Designing a minibinder against a Nonomuraea MarR family regulator

The surface this binder covers is mostly helical, with a little loop at one edge, and it mixes small nonpolar side chains with acidic and basic ones. It belongs to a DNA-binding MarR family transcriptional regulator from Nonomuraea, and the sequence may be just one domain of the protein. The binder has 76 residues and two helices.

Target: MAPDNNSPANVSSTYDSVDTHLARWRGKAPYDERVEAIITRMQLLVKHVRQAKEAALAEVGIQDFEFETLHRLVSRSSRQATPSELASELMISPAGMTGRIDTLEKAGLVRRVRSEEDRRRVDVELTDKGHELWAAAMAVRATAEAEMLRALAPEERETLDELLKRMLISVESRA

Starting binder: GKKEKEARLKSLLRQLRSTLKKIAQAEKVLSEGVEVKDASGGGARKKAARRVARLRARLQRLVRRAIRLARQVRAF

The predicted pose of the binder on its target:
């Protein structure tokens, strides 16, 4: 008897919402079920990653725009950037960036300094306070993200990373 | 004051980072112990799993403390 190919391997611990989705559409939808399973699970996991980041920022009391600006500054060895560079990287208007910098400076997270390259230009520099709040948000986020991976053994995490990288290289090579 | 809370936050974040590192190492030991000792290593597996659990509990406590302190630093 081959009822096993339709039997759940585990009724309670190995069944997810995607299994329910696939069962609902079996025989009705024109897709490859393995591809659908993989893509749908990736979409759901991305949603959970975004929710974990949002929760981490909320817990620390830092807004998304604050975090993203601080993050860009941390990535630089000088911890400085011009308002124009920040506006470009964050894909917002120059006026919008000026308002965000004002808010961040009032909160003590950044300060304006004259550029070493061109003293007519003003750089935005990360403060120690800004760095510590960024680090706190990153630590809380990292903890939540590590929790999502607990179901996988370390070697399984390595294999997953290799597979995702191969997929991403393929996608990016079509640009 | 303000400087003291910033210094405490920095120290706490170092402890948190260290704990994450210890968790990763302990998980690797647990995984390797299963592969090497699965025939004879039930006690060793239990000990490694308890260490991972203790480190995760510590991590959660550090995270809660970091959140509270970060909000205090923000308020200055």
């Amino acid at each position: 008897m081959a009822p096993d190919n339709n039997s759940p391997a585990n009724v309670s611990s190995t069944y997810d919402s995607v299994d329910t989705h696939l069962a609902r559409w079996r025989g009705k939808a024109p897709y490859d079920e393995r591809v659908e399973a993989i893509i749908t699970r990736m979409q759901l996991l991305v949603k959970h990653v975004r929710q974990a980041k949002e929760a981490a920022l909320a817990e620390v009391g830092i807004q998304d725009f604050e975090f993203e600006t601080l993050h860009r500054l941390v990535s630089r060895s000088s911890r400085q950037a011009t308002p124009s560079e920040l506006a470009s990287e964050l894909m917002i208007s120059p006026a919008g960036m000026t308002g965000r910098i004002d808010t961040l400076e009032k909160a003590g997270l950044v300060r304006r300094v004259r550029s070493e390259e061109d003293r007519r230009r003003v750089d935005v520099e990360l403060t120690d306070k800004g760095h510590e709040l960024w680090a706190a948000a990153m630590a809380v986020r990292a903890t939540a993200e590590a929790e999502m991976l607990r179901a996988l053994a370390p070697e399984e995490r390595e294999t997953l990373d290799e597979l995702l990288k191969r997929m991403l290289i393929s996608v990016e090579s079509r640009a | 004051g303000k400087k003291e809370k910033e210094a405490r936050l920095k120290s706490l974040l170092r402890q948190l980072r260290s704990t994450l590192k210890k968790i990763a190492q302990a998980e690797k030991v647990l995984s390797e112990g299963v592969e090497v000792k699965d025939a004879s290593g039930g006690g060793a597996r239990k000990k490694a799993a308890r260490r991972v659990a203790r480190l995760r509990a510590r991590l959660q406590r550090l995270v809660r403390r970091a959140i509270r302190l970060a909000r205090q630093v923000r308020a200055f």

All structures and all shifts in binding described here are computed, and none has been checked by measurement. Each variant is made from the best design so far, the working design, and compared with it. Changes always refer to binder residues.

1. L9K/L13F/L59K replaces two leucines in the binder's first helix and one in its second. They have no contacts to cite, since the starting design has no reliable modelled position on the target. The variant's predicted affinity increases greatly, and it becomes the working design. F13 lies against target D128, K129 and E132, K59 grazes target T143, A146 and E147, and K9 finds no consistent partner. The ring plausibly anchors on the carbon portions of those charged side chains, though the lysines may also help by making the binder's surface less greasy.

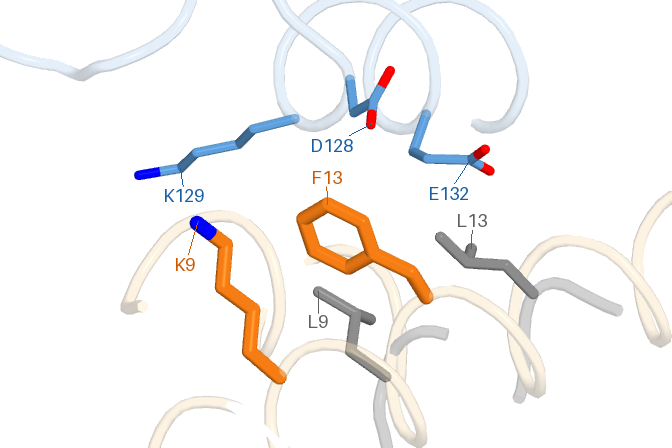
L13F and L9K by target D128, K129 and E132, with the old binder laid onto the new pose, old side chains in gray, new ones in orange and target residues in blue. Each close-up shows one of several predicted models, with close polar atoms joined by dashes; the text goes by what most predictions agree on, which may be fewer bonds.

2. In F13M/S31D/E35A, the outgoing F13 rests on target D128, K129 and E132, S31 brushes target P154 and R157, and E35 has no regular contact. The result is a predicted affinity gain, and all three changes join the working design. M13 keeps the ring's partners, A35 stays free, and D31 forms salt bridges with target R150 and R157. Binder V34 also settles on R150, while binder V63 leaves target T143. An acid facing two arginines is the likeliest source of the gain, although it is not tested alone.

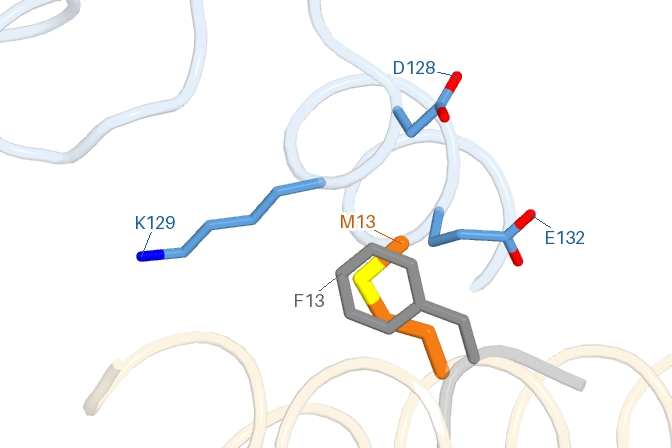
F13M beside target D128, K129 and E132.

3. M13R/G43S/K59L alters the methionine on target D128, K129 and E132, a glycine with no steady contact, and a lysine now close to the like-charged target R150. With these changes, predicted affinity falls, so the working design stands. R13 makes salt bridges with D128 and E132 but no longer leans on K129, L59 rests on target T143, and S43 stays free. This looks attractive, and the contacts do not explain the loss. Perhaps exposed salt bridges repay too little of the cost of shedding water.

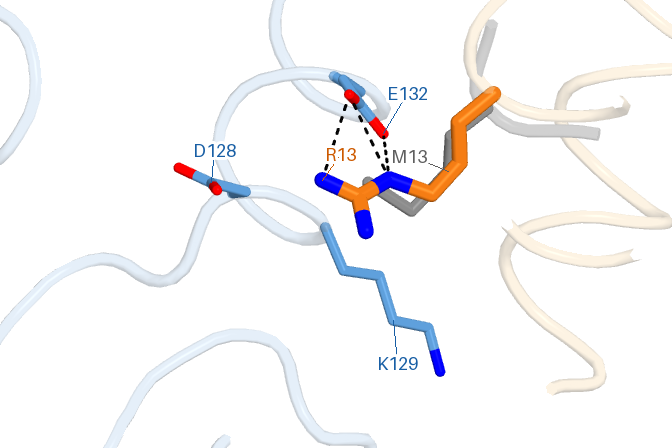
M13R with target D128, K129 and E132.

4. Next is R56Y/I67D/F76K. R56 pairs with target E147 while sitting near R150, I67 lies on target E59 and V140, and F76 just reaches target K129. The variant's computed affinity decreases sharply, and it is discarded. No dependable pose remains. D67 would put an acid beside a glutamate and a nonpolar valine, a likely clash of chemistry, and tyrosine cannot replace the salt bridge at 56.

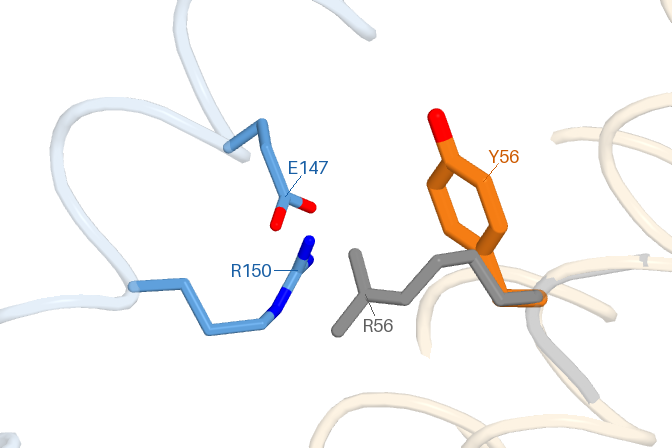
R56Y near target E147 and R150, with the variant laid onto the earlier design's pose.

5. A26G/V73I/F76A changes an alanine with no steady contact, a valine resting on target L133, and the phenylalanine that skims target K129. The prediction is roughly equal affinity, and the working design is kept. I73 reaches K129 as well as L133, A76 still skims K129, and G26 stays free. Elsewhere, binder V63 regains target T143, while binder M13 slips off K129 and binder E27 off target A146. The terminal ring appears dispensable, unless small gains and losses are cancelling.

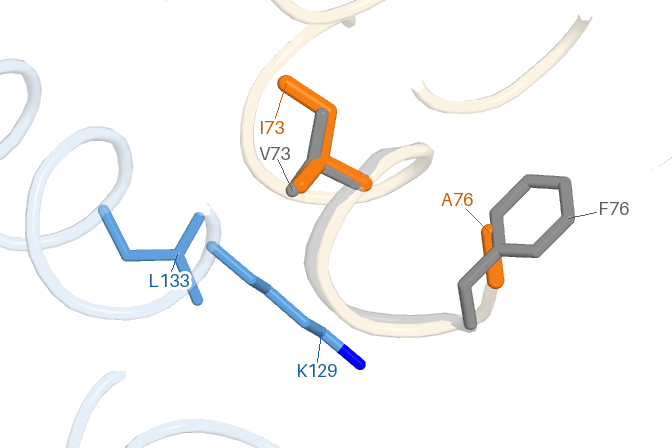
V73I and F76A alongside target K129 and L133.

6. M13D/R56K/R71E replaces the methionine on target D128, K129 and E132, the arginine paired with target E147, and an arginine that hydrogen-bonds to the backbone of target A58 and E59. Modelled affinity falls steeply, and the changes are dropped. The binder has no trustworthy placement. D13 would face two acids, and glutamate cannot donate hydrogen bonds to backbone carbonyls. Those are the obvious suspects, so this says little about the milder R56K.

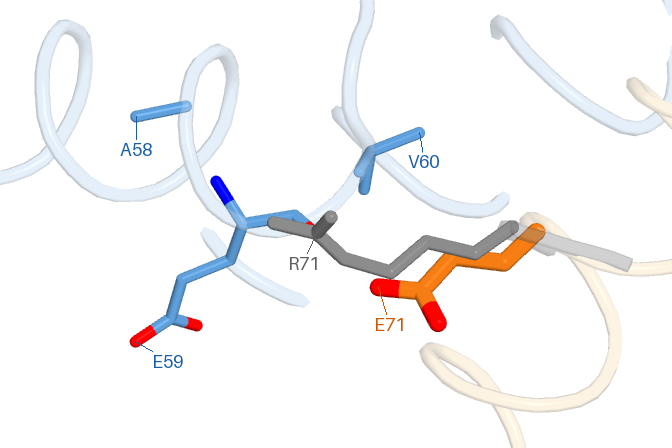
R71E next to target A58, E59 and V60.

7. In D31Q/R56D/I67A, the original residues bridge to target R150 and R157 (D31), pair with target E147 (R56) and cover target E59 and V140 (I67). The variant's predicted affinity decreases greatly, leaving the working design in place. Q31 has no consistent contact, D56 puts its negative charge near E147, and A67 keeps E59 but loses V140. Binder R71 picks up target V60, while binder L16 loses target A136. Lost charge pairing and thinner packing probably both contribute.

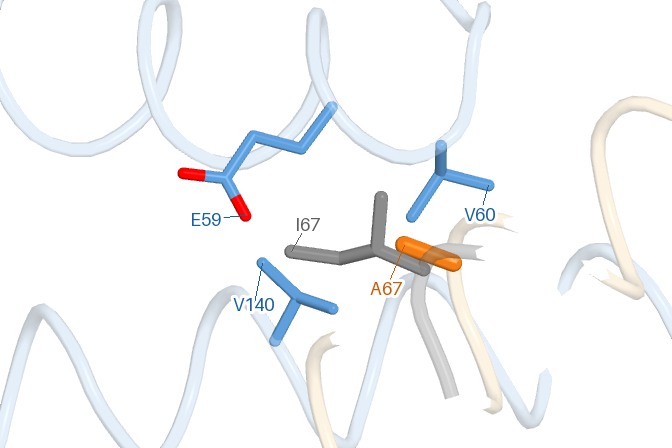
I67A with target E59, V60 and V140.

8. E27Y/R56E/K59Q takes out E27, which lies on target A146 and forms a salt bridge with R150, along with R56, the partner of target E147, and K59. Both basic residues sit near R150. The outcome is a predicted affinity loss, so nothing carries forward. Y27 rests on A146 and R150, Q59 and binder V63 touch target T143, and E56 has no steady partner. Added packing and less repulsion apparently do not make up for the missing salt bridges.

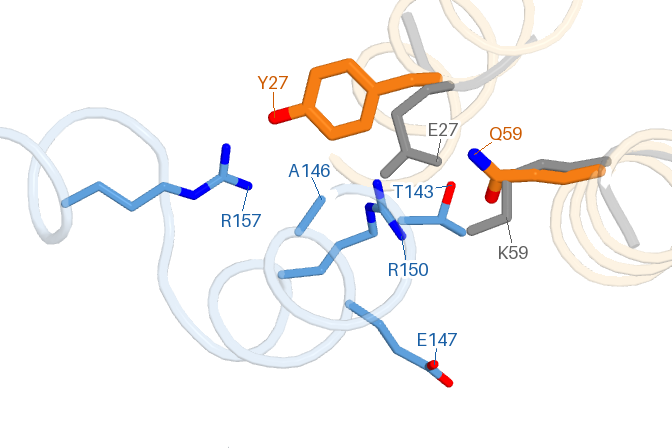
E27Y and K59Q among target T143, A146, E147, R150 and R157.

9. K9R/E27R/F76M changes K9, which now rests on target K129, E27 at target A146 and R150, and F76 at the fringe of K129. Computed affinity falls a long way, and the variant is set aside. R9 and M76 only graze K129, and R27 finds no lasting contact. Despite some new packing elsewhere, binder L30 leaves R150 and binder D31 loses its bridges to R150 and R157. Reversing the charge at 27 seems to unsettle the whole arrangement around these arginines.

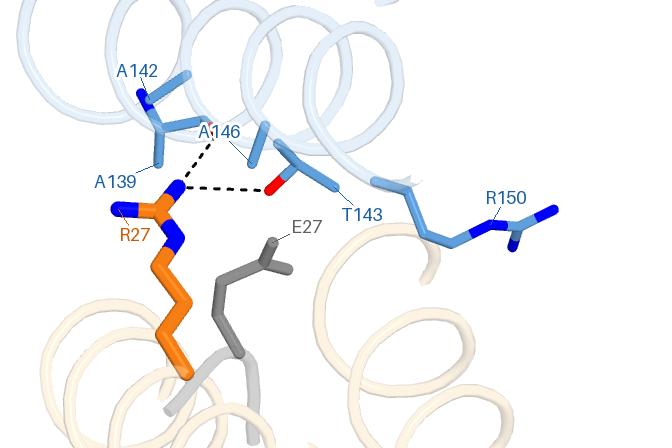
E27R facing target A139, A142, T143, A146 and R150.

10. A70P/R74P/F76Y acts near the binder's C terminus. A70 lightly touches target V60, L133 and A136, and F76 skims K129. R74 forms a salt bridge with target E66, makes a backbone hydrogen bond with K129 and lies on L133. The variant's expected affinity decreases sharply, and it is not kept. It has no reliable pose. Proline lacks the amide hydrogen a helix needs, so two of them probably distort the second helix, besides removing the arginine's contacts.

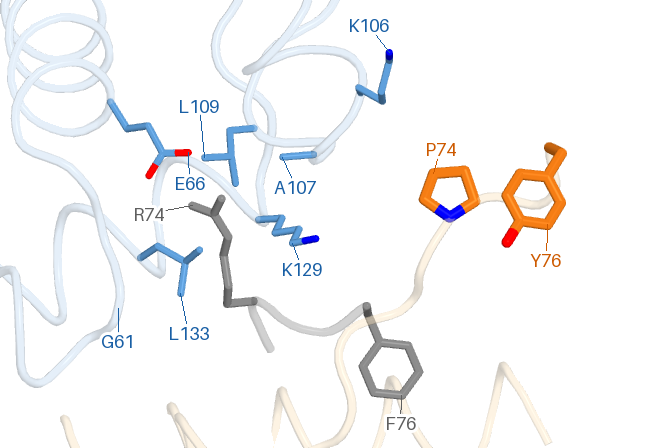
R74P and F76Y near target E66, K129 and L133, with the variant laid onto the earlier design's pose.

11. I23G/D31N/I67V replaces an isoleucine grazing target T143, the aspartate bridging target R150 and R157, and the isoleucine on target E59 and V140. A large affinity loss is predicted, and the working design stays. G23 and N31 have no steady contacts, V67 misses V140, and binder L16, E27 and V34 all lose packing. Asparagine is about the size of aspartate, which suggests that charge is what holds position 31 to the arginines. Glycine may also loosen the first helix.

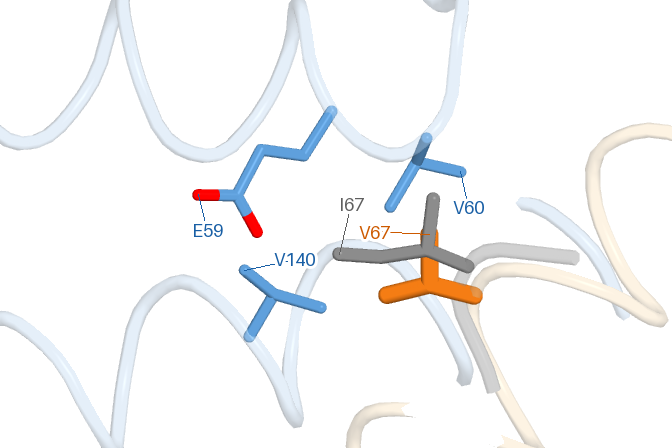
I67V beside target E59, V60 and V140.

12. For L16I/R56Y/A70V, the starting points are L16 on target E132 and A136, R56 paired with target E147, and A70 brushing target V60, L133 and A136. Predicted affinity falls heavily, and these changes are left behind. I16 loses A136 and merely grazes E132, Y56 scarcely meets E147, and V70 packs against L133. Isoleucine branches nearer the backbone than leucine and may fit this spot poorly, but the lost salt bridge could matter as much.

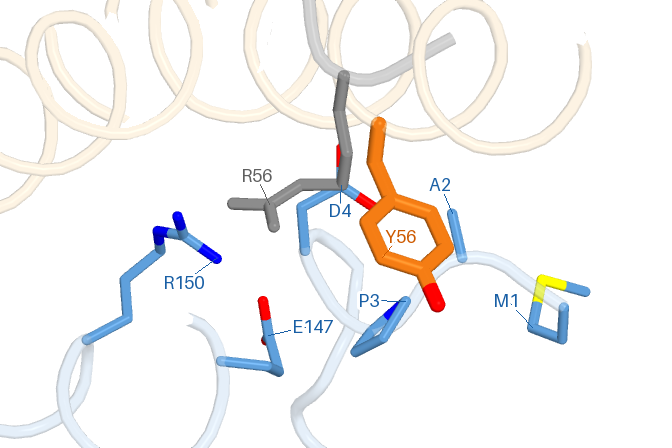
R56Y with target E147, R150 and the N-terminal residues M1 to D4.

13. E27N/V73I/F76S changes the glutamate at target A146 and R150, the valine on target L133 and the phenylalanine near target K129. The variant's modelled affinity decreases, so it is not adopted. N27 only brushes target T143 and R150. I73 lies on K129 and L133, and both it and S76 make backbone hydrogen bonds with K129. Since V73I and a small residue at 76 are tolerated in variant 5, losing the salt bridge at 27 is the likeliest cause.

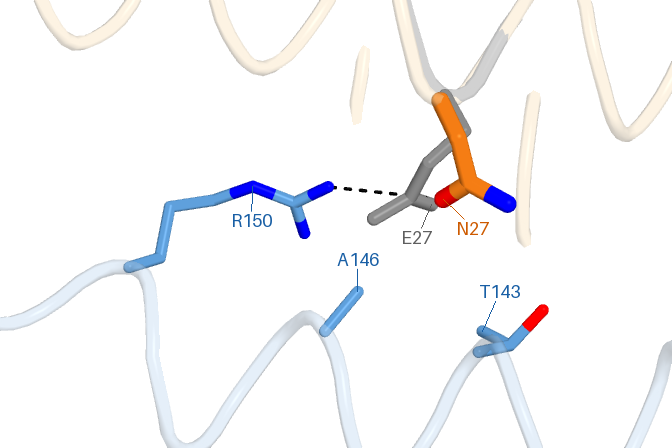
E27N near target T143, A146 and R150.

14. L20F/D31F/K59R swaps the leucine on target A135 and A136, the aspartate paired with target R150 and R157, and the lysine near R150. The prediction is a large affinity loss, and the working design is unchanged. No convincing pose emerges. A ring at 20 may be too bulky where the helices approach closely over alanines, while F31 gives up the salt bridges and R59 retains the repulsion.

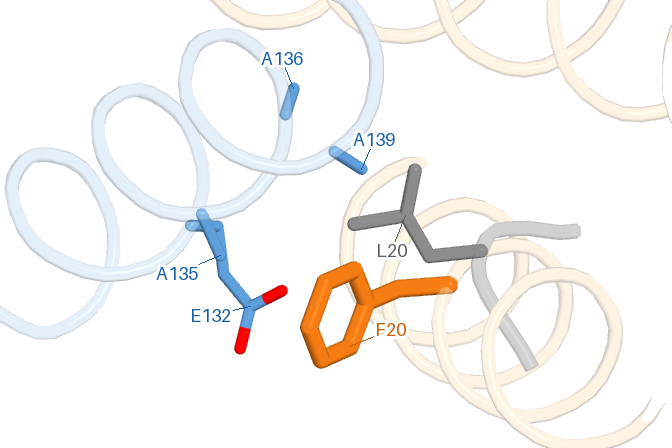
L20F against target E132, A135, A136 and A139.

15. L20F/R74Y/F76Q replaces L20 on target A135 and A136, R74 with its contacts to target E66, K129 and L133, and F76 beside K129. Computed affinity falls sharply, and the variant is dropped. Again the binder has no dependable placement. Crowding at 20 would fit both variants carrying L20F, but tyrosine also cannot form the salt bridge with E66, so the causes cannot be separated.

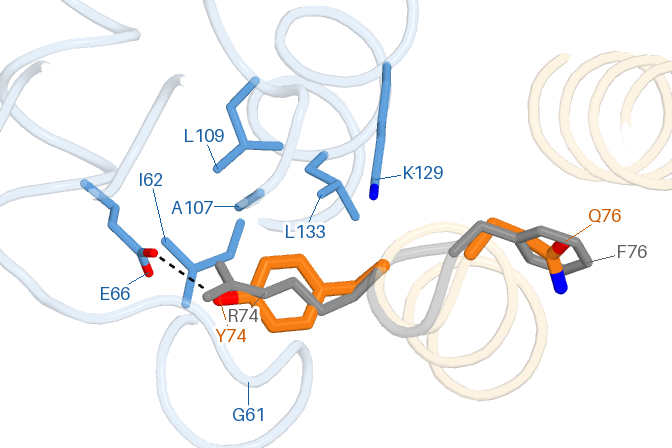
R74Y and F76Q near target E66, K129 and L133.

The best design overall is variant 2, which differs from the start by L9K/L13M/S31D/E35A/L59K. Its interface is modelled with confidence, and its predicted binding is far better than that of the starting design.

Final binder: GKKEKEARKKSLMRQLRSTLKKIAQAEKVLDEGVAVKDASGGGARKKAARRVARLRARKQRLVRRAIRLARQVRAF

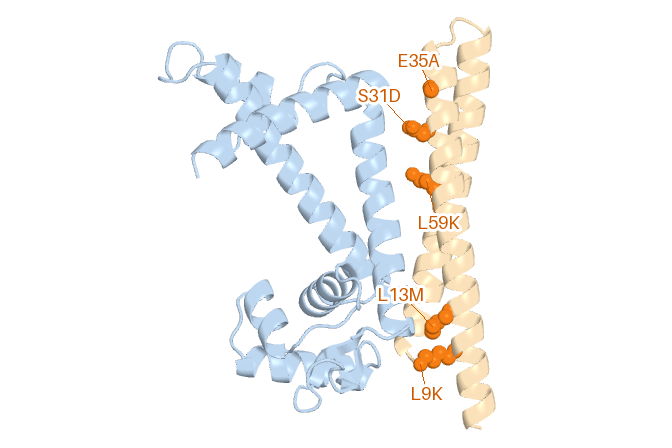
The whole final complex, with the target in pale blue, the binder in pale orange and side chains that differ from the start as orange spheres.

So what does this target want? Bearing in mind that no change is tested singly, the predictions favor nonpolar packing flanked by matched charges. On the binder's first helix, that means methionine or phenylalanine at 13 against target D128, K129 and E132, and leucines at 16 and 20 over target A135 and A136. Binder R17 pairs with target E132. Further along, the predictions favor acids at 27 and 31 for target R150 and R157, with binder L30 and V34 resting on R150.

On the second helix, they favor arginine at 56 for target E147, at 71 for the backbone of target A58 and E59, and at 74 for target E66. Position 67 seems to need isoleucine's reach to meet target V140, and either valine or isoleucine at 73 covers target L133. Position 76 looks tolerant. The things to avoid are a charge at 13, neutral or basic residues at 27 and 31, smaller or acidic residues at 67, a bulky ring at 20, prolines in the second helix, and trading away those arginines.